The starting design is an 81-residue minibinder that rests its first and fourth helices against a helical face of its target, an FlxA-like family protein from Clostridium tyrobutyricum. Every structure and effect described here comes from computational prediction rather than measurement.

Target sequence, possibly a single domain: MINSISSSGANIIIDNKNQKSSDNQVKILHHQEMAVQKQIESIKQNDKMDIKTKQELIKPLESQIQSIESQIQ

Starting binder sequence: SARIRIGIEVAFEYAIAEFRKERGIPPERKARVAREAERAVRRRDYARAIRLLRENSIKMSEFLRLAMRLLERLLRRLRAQ

Predicted starting complex, target first:
């Protein structure tokens, strides 16, 4: 939470710009994750696609989800 | 826990957007329930937001069900902290 614009040893008012910027980056990552989750769901719901093809398309998307979640943590 | 809470808010945005797309719900009721769910989320009353969407949905889309599953997972993570 603390993002410092320090001036002196008196009362320091901590600027939360870095916290807000970090929160915005986390928000963007969650939106990206949701978009990938929707792609996976759309593939799962495609009744004209065989299971092997679905698995091949979903596997890299699941890896992308794991990467995004790592960046959020 | 702020990072998890941001995720919960994003997932609720998606869930409420999917609820607003649901057919068969009287439009005035749909709008009211969506606004009440948004308010519940702002108050961090996530259980109420979920109840509002579940109790007023007639047939959940696959995307709404996806969002609800993600919310359940995220809420478990939040409570574990």
């Amino acid at each position: 939470m603390i993002n410092s614009i320090s001036s002196s040893g008196a009362n320091i008012i901590i600027d939360n710009k870095n916290q807000k910027s970090s929160d915005n980056q986390v928000k963007i990552l969650h939106h990206q994750e949701m978009a990938v989750q929707k792609q996976i769901e759309s593939i799962k719901q495609n009744d004209k696609m065989d299971i092997k093809t679905k698995q091949e398309l979903i596997k890299p998307l699941e890896s992308q989800i794991q990467s995004i979640e790592s960046q959020i943590q | 826990s702020a990072r998890i809470r941001i995720g919960i808010e994003v997932a609720f945005e998606y869930a409420i957007a999917e609820f607003r797309k649901e057919r068969g719900i009287p439009p005035e009721r749909k709008a009211r329930v969506a606004r009440e769910a948004e308010r519940a989320v702002r108050r961090r009353d996530y259980a109420r937001a979920i109840r509002l969407l579940r109790e007023n949905s007639i047939k959940m889309s696959e995307f709404l069900r996806l969002a609800m599953r993600l919310l359940e997972r995220l809420l478990r993570r939040l409570r574990a902290q």

Along the binder's first helix, Arg3, Ile6, Val10 and Tyr14 follow the target from Ser22 to Lys38. From the fourth helix, Glu62, Phe63, Leu66 and Leu70 cover the target between Met34 and Gln45, while binder Arg69 forms a salt bridge with target Glu41.

## Candidate 1: I6F

Binder Ile6 lies against target Asp23, Val26 and Lys27. With I6F, predicted affinity falls sharply relative to the running best, here the starting design. Phenylalanine keeps the Asp23 and Val26 contacts but loses Lys27, suggesting that a flat ring fits less well than a branched chain.

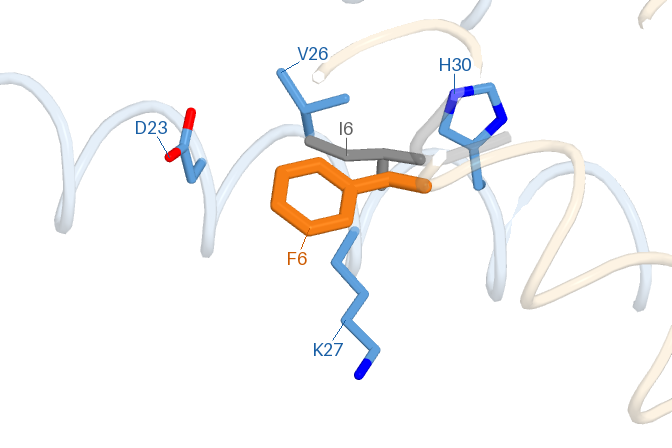
I6F beside target Asp23, Val26, Lys27 and His30, with the old side chain gray, the new one orange and target residues blue. Throughout, dashed lines are the polar contacts of just the one model drawn; the text follows the consensus of the predictions, so the two can differ.

## Candidate 2: V10N

Binder Val10, in the first helix, contacts target His30 and His31. The V10N variant is predicted to be a much weaker binder than the running best. It cannot be placed reliably on the target, perhaps because a polar amide is costly to bury between the histidines.

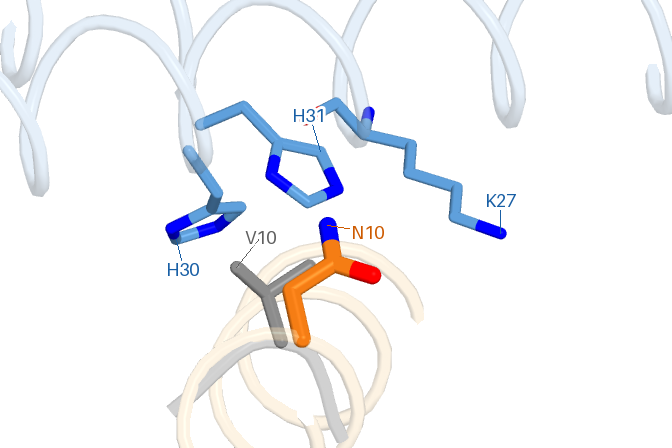
V10N overlaid on the earlier design's pose, with target Lys27, His30 and His31.

## Candidate 3: I6V

I6V shortens the binder side chain that meets target Asp23, Val26 and Lys27. Against the running best, it is predicted to leave a far poorer binder. No dependable binding arrangement emerges, suggesting that isoleucine's extra carbon matters for packing.

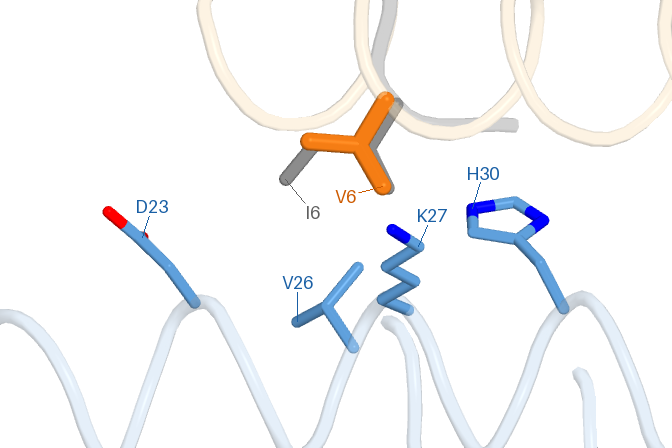
I6V beside target Asp23, Val26, Lys27 and His30.

## Candidate 4: G7A

Binder Gly7, in the first helix, only grazes target His30. If G7A were made, binding would probably improve, and the substitution is carried forward. The added methyl group rests against His30 and may also steady the helix.

Elsewhere, binder Tyr14 gains a hydrogen bond to the target's His31 backbone, and binder Phe63 reaches target Met34 and Gln37. Binder Ile6, Tyr14 and Glu62 lose their packing against target Val26, Lys38 and Glu41, respectively.

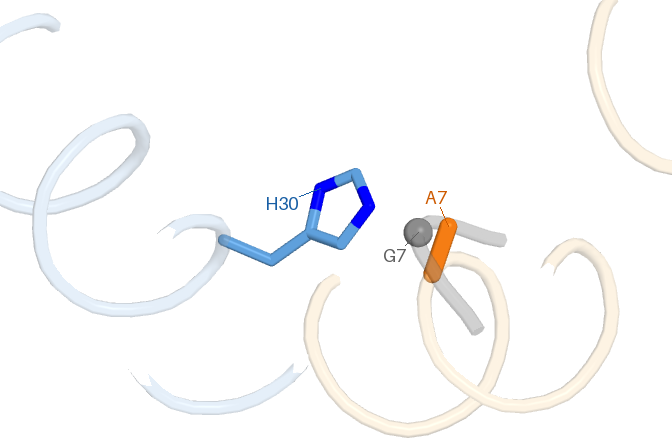
G7A beside target His30.

## Candidate 5: Y14W, M60P, R79E

Binder Tyr14 hydrogen-bonds to the side chain and backbone of target His31 and lies against His31 and Met34. Binder Met60, in a loop, and Arg79, in the fourth helix, make no lasting target contact. Together, Y14W, M60P and R79E increase predicted affinity, and all three enter the running best.

Trp14 retains a hydrogen bond to His31 and spreads across target Met34, Ala35 and Lys38. Its broader ring may account for the gain, although the other substitutions could contribute through the fold.

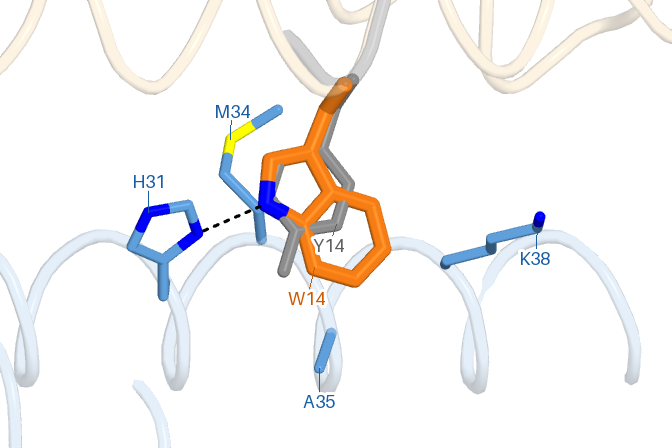
Y14W beside target His31, Met34, Ala35 and Lys38.

## Candidate 6: I6N

Binder Ile6 now contacts target Asp23 and Lys27. The I6N variant is expected to bind far more weakly than the running best. Its placement is uncertain, and since asparagine is not much smaller, lost hydrophobic character is a likely cause.

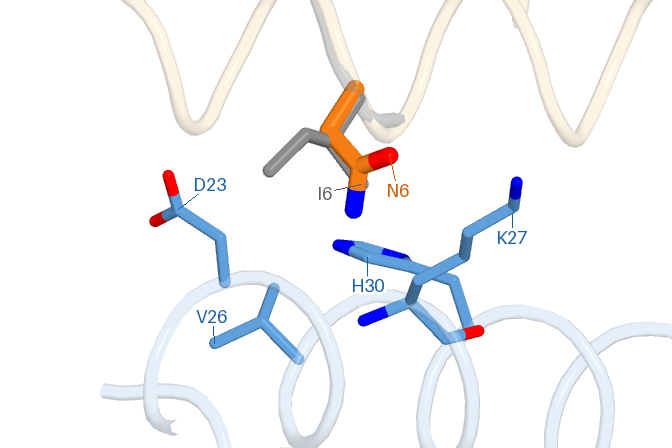
I6N overlaid on the earlier pose, with target Asp23, Val26, Lys27 and His30.

## Candidate 7: E13R

Binder Glu13, in the first helix, merely brushes target Lys27 and His31. E13R is predicted to leave a much poorer binder than the running best, without a well-defined complex. Such light contacts explain little, though reversing the charge may repel Lys27.

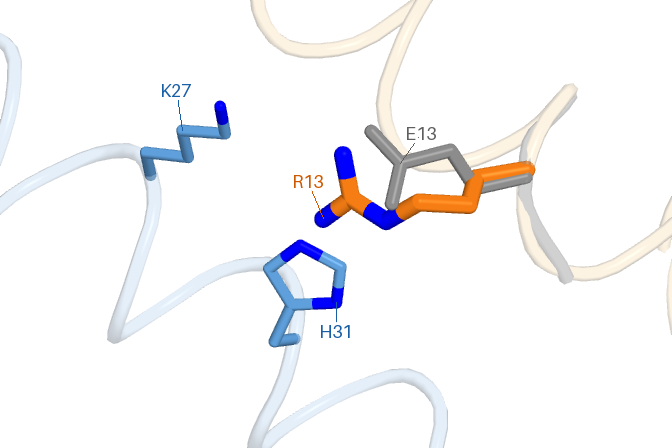
E13R overlaid on the earlier pose, with target Lys27 and His31.

## Candidate 8: V10Y

V10Y puts an aromatic ring where binder Val10 meets target His30 and His31. If it were made, binding would probably be severely compromised. The variant has no reliable placement, plausibly because tyrosine overfills a space suited to a compact nonpolar group.

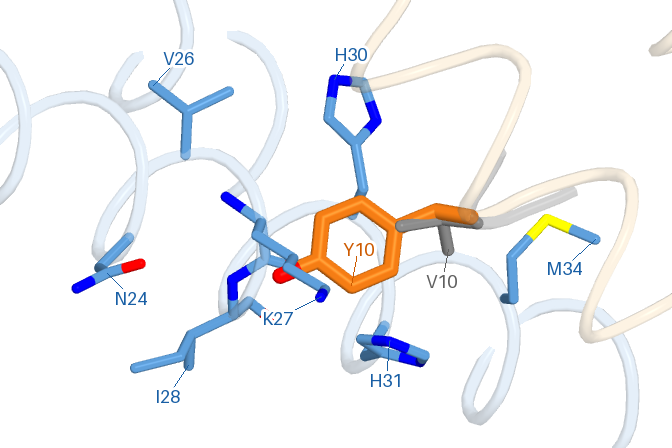
V10Y overlaid on the earlier pose, with target Asn24, Val26, Lys27, Ile28, His30, His31 and Met34.

## Candidate 9: A7R, W14Y, L66F

Binder Ala7 contacts target His30, and binder Trp14 engages target His31, Met34, Ala35 and Lys38. In the fourth helix, binder Leu66 touches target Glu41. With A7R, W14Y and L66F, predicted affinity roughly matches the running best, which stays unchanged.

Arg7 keeps the His30 contact and adds a salt bridge to target Glu33. Tyr14 recovers its packing and backbone hydrogen bond with His31 but gives up Ala35 and Lys38. Phe66 adds target Gln37, and binder Glu62 gains a backbone hydrogen bond with target Gln45. Gains and losses may cancel, but the individual effects cannot be separated.

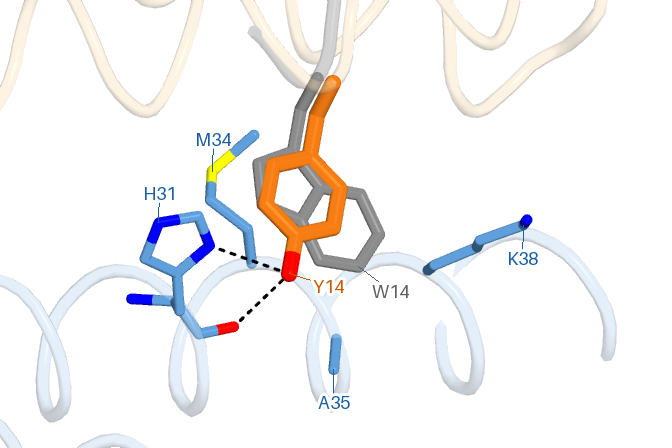
W14Y beside target His31, Met34, Ala35 and Lys38.

## Candidate 10: F63A

Binder Phe63 reaches from the fourth helix to target Met34, Gln37, Lys38 and Glu41. The F63A variant is modelled as a far weaker binder than the running best. No clear binding mode remains, probably because a methyl group cannot replace the ring's packing surface.

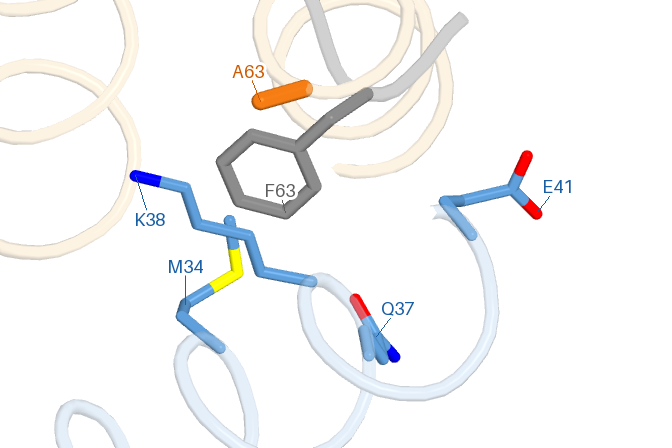
F63A beside target Met34, Gln37, Lys38 and Glu41.

## Candidate 11: E62L

Binder Glu62 touches target Gln45 and sits near the like charge of target Glu41. Against the running best, E62L is predicted to leave a far poorer binder, whose position on the target is unresolved. The contacts do not explain this, since leucine removes an apparent repulsion.

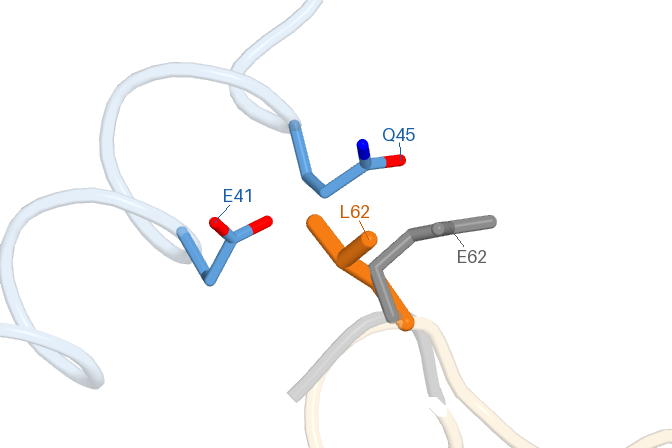
E62L overlaid on the earlier pose, with target Glu41 and Gln45.

## Candidate 12: W14L

Binder Trp14 hydrogen-bonds to target His31 and covers Met34, Ala35 and Lys38. If W14L were made, binding would probably suffer greatly. The complex becomes uncertain, perhaps because leucine lacks both the ring and the hydrogen-bonding group that tryptophan and tyrosine offer.

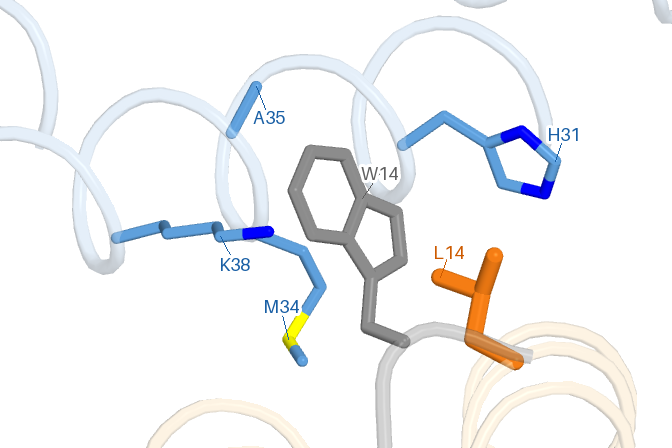
W14L beside target His31, Met34, Ala35 and Lys38.

## Candidate 13: F63L

F63L places an aliphatic side chain where binder Phe63 meets target Met34, Gln37, Lys38 and Glu41. Predicted affinity drops steeply relative to the running best, and no convincing arrangement is found. Hydrophobicity alone appears insufficient without the ring's size and shape.

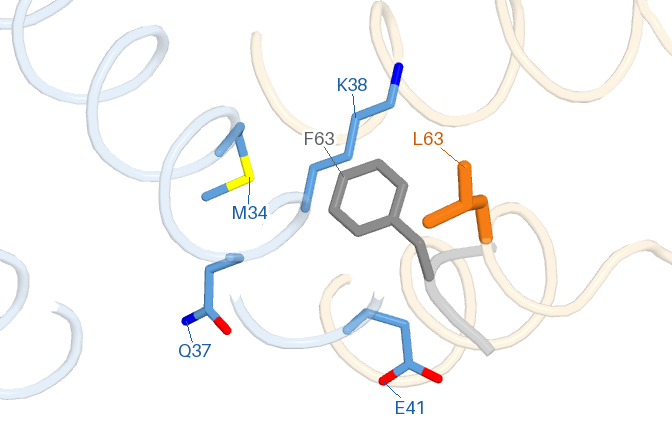
F63L beside target Met34, Gln37, Lys38 and Glu41.

## Candidate 14: I6V

I6V is now applied to the current running best, where binder Ile6 touches target Asp23 and Lys27. The variant is again predicted to be a much weaker binder and cannot be reliably placed. The intervening substitutions apparently do not compensate for the shorter side chain.

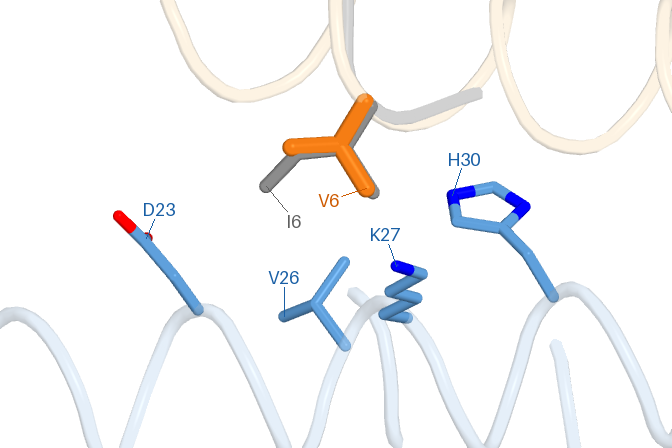
I6V overlaid on the earlier pose, with target Asp23, Val26, Lys27 and His30.

## Candidate 15: R3M, K21V, F63Y

Binder Arg3 hydrogen-bonds to target Ser22 and the Ile72 backbone and leans on Val26. Binder Lys21, also in the first helix, sits near the like charge of target Lys38, while binder Phe63 contacts target Met34, Gln37, Lys38 and Glu41.

Together, R3M, K21V and F63Y are predicted to leave a far poorer binder than the running best, with no settled orientation. Losing arginine's hydrogen bonds, putting valine in a helix or burying tyrosine's hydroxyl could each contribute.

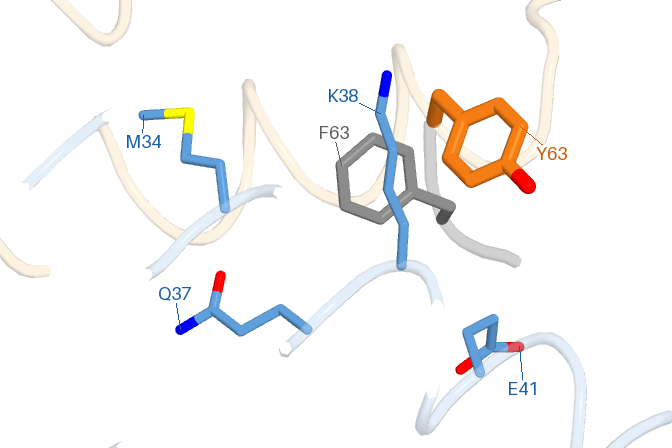
F63Y beside target Met34, Gln37, Lys38 and Glu41.

## Candidate 16: R3L

R3L changes only binder Arg3, which links target Ser22, Val26 and Ile72. If it were made, binding would probably be greatly compromised. The variant's placement is doubtful, consistent with leucine lacking arginine's reach and hydrogen-bond donors.

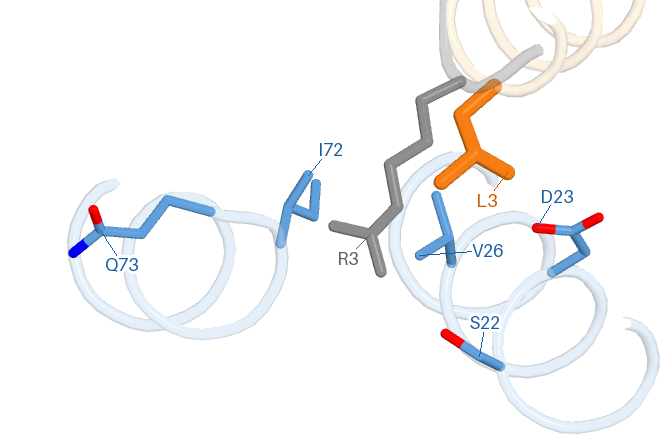
R3L overlaid on the earlier pose, with target Ser22, Asp23, Val26, Ile72 and Gln73.

## Candidate 17: F12L

Binder Phe12, in the first helix, has no persistent target contact. With F12L, predicted affinity increases relative to the running best, and the substitution is kept. Leu12 makes no lasting contact either, so the benefit may be indirect, perhaps through the binder's internal packing.

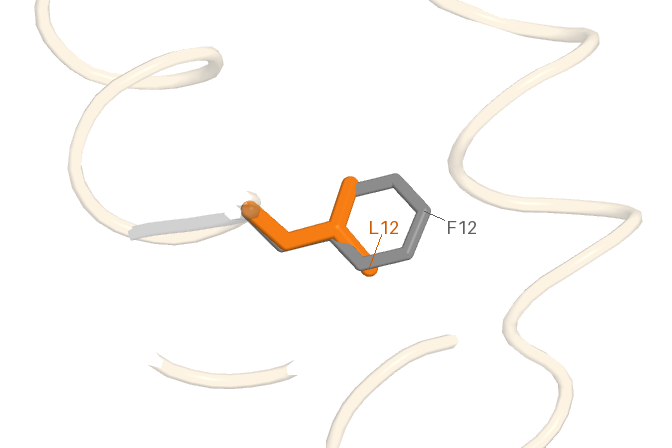
F12L, with no target residue close enough to be drawn.

## Candidate 18: I6D, A11F, F63Q

Binder Ile6 now meets target Asp23, Val26 and Lys27, and Ala11 on the same binder helix skims target Met34. Binder Phe63 still covers target Met34, Gln37, Lys38 and Glu41. The variant combining I6D, A11F and F63Q is predicted to bind far more weakly than the running best, and yields no trustworthy complex. Two hydrophobic anchors become polar and the added ring may crowd Met34, but no single cause is isolated.

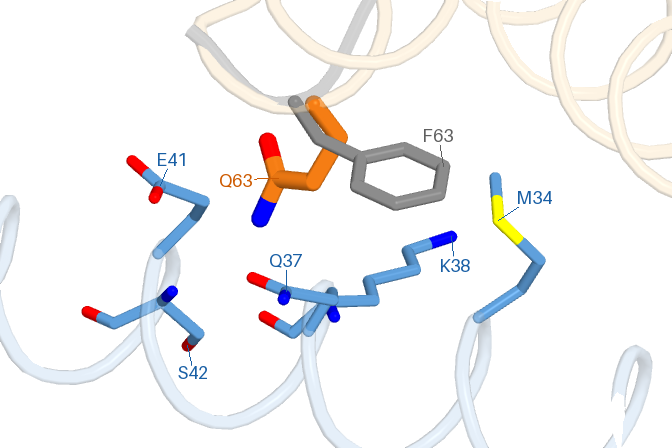
F63Q overlaid on the earlier pose, with target Met34, Gln37, Lys38, Glu41 and Ser42.

## The final design

The best design overall is candidate 17, which carries G7A, F12L, Y14W, M60P and R79E. Its interface is confidently modelled, and it is predicted to bind far better than the starting design.

Final binder sequence: SARIRIAIEVALEWAIAEFRKERGIPPERKARVAREAERAVRRRDYARAIRLLRENSIKPSEFLRLAMRLLERLLRRLEAQ

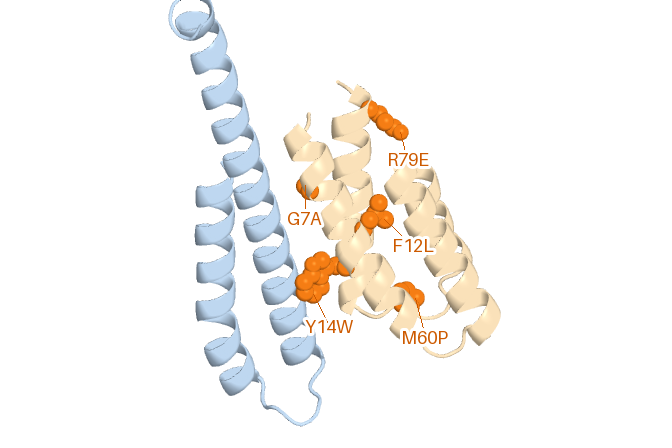
The final complex, with the target pale blue, the binder pale orange and side chains that differ from the start as orange spheres.

On the binder's first helix, the predictions favor arginine at position 3 to hydrogen-bond with target Ser22 and Ile72, and isoleucine at 6 against target Asp23, Val26 and Lys27. Beside the target's histidines, they prefer alanine over glycine at 7 and compact valine at 10. Position 14 suits a hydrogen-bonding aromatic residue spanning target His31 and Met34, and the final model also shows a salt bridge from binder Glu18 to target Lys38. Away from the interface, leucine is preferred to phenylalanine at 12.

On the fourth helix, the predictions favor phenylalanine at 63, lying across target Met34, Gln37, Lys38 and Glu41. They disfavor shrinking that ring, resizing or adding polarity to binder Ile6 or Val10, and putting leucine at 3 or 14. They also argue against reversing the charge of binder Glu13 or replacing binder Glu62 with leucine, even though neither glutamate looks important from its contacts alone.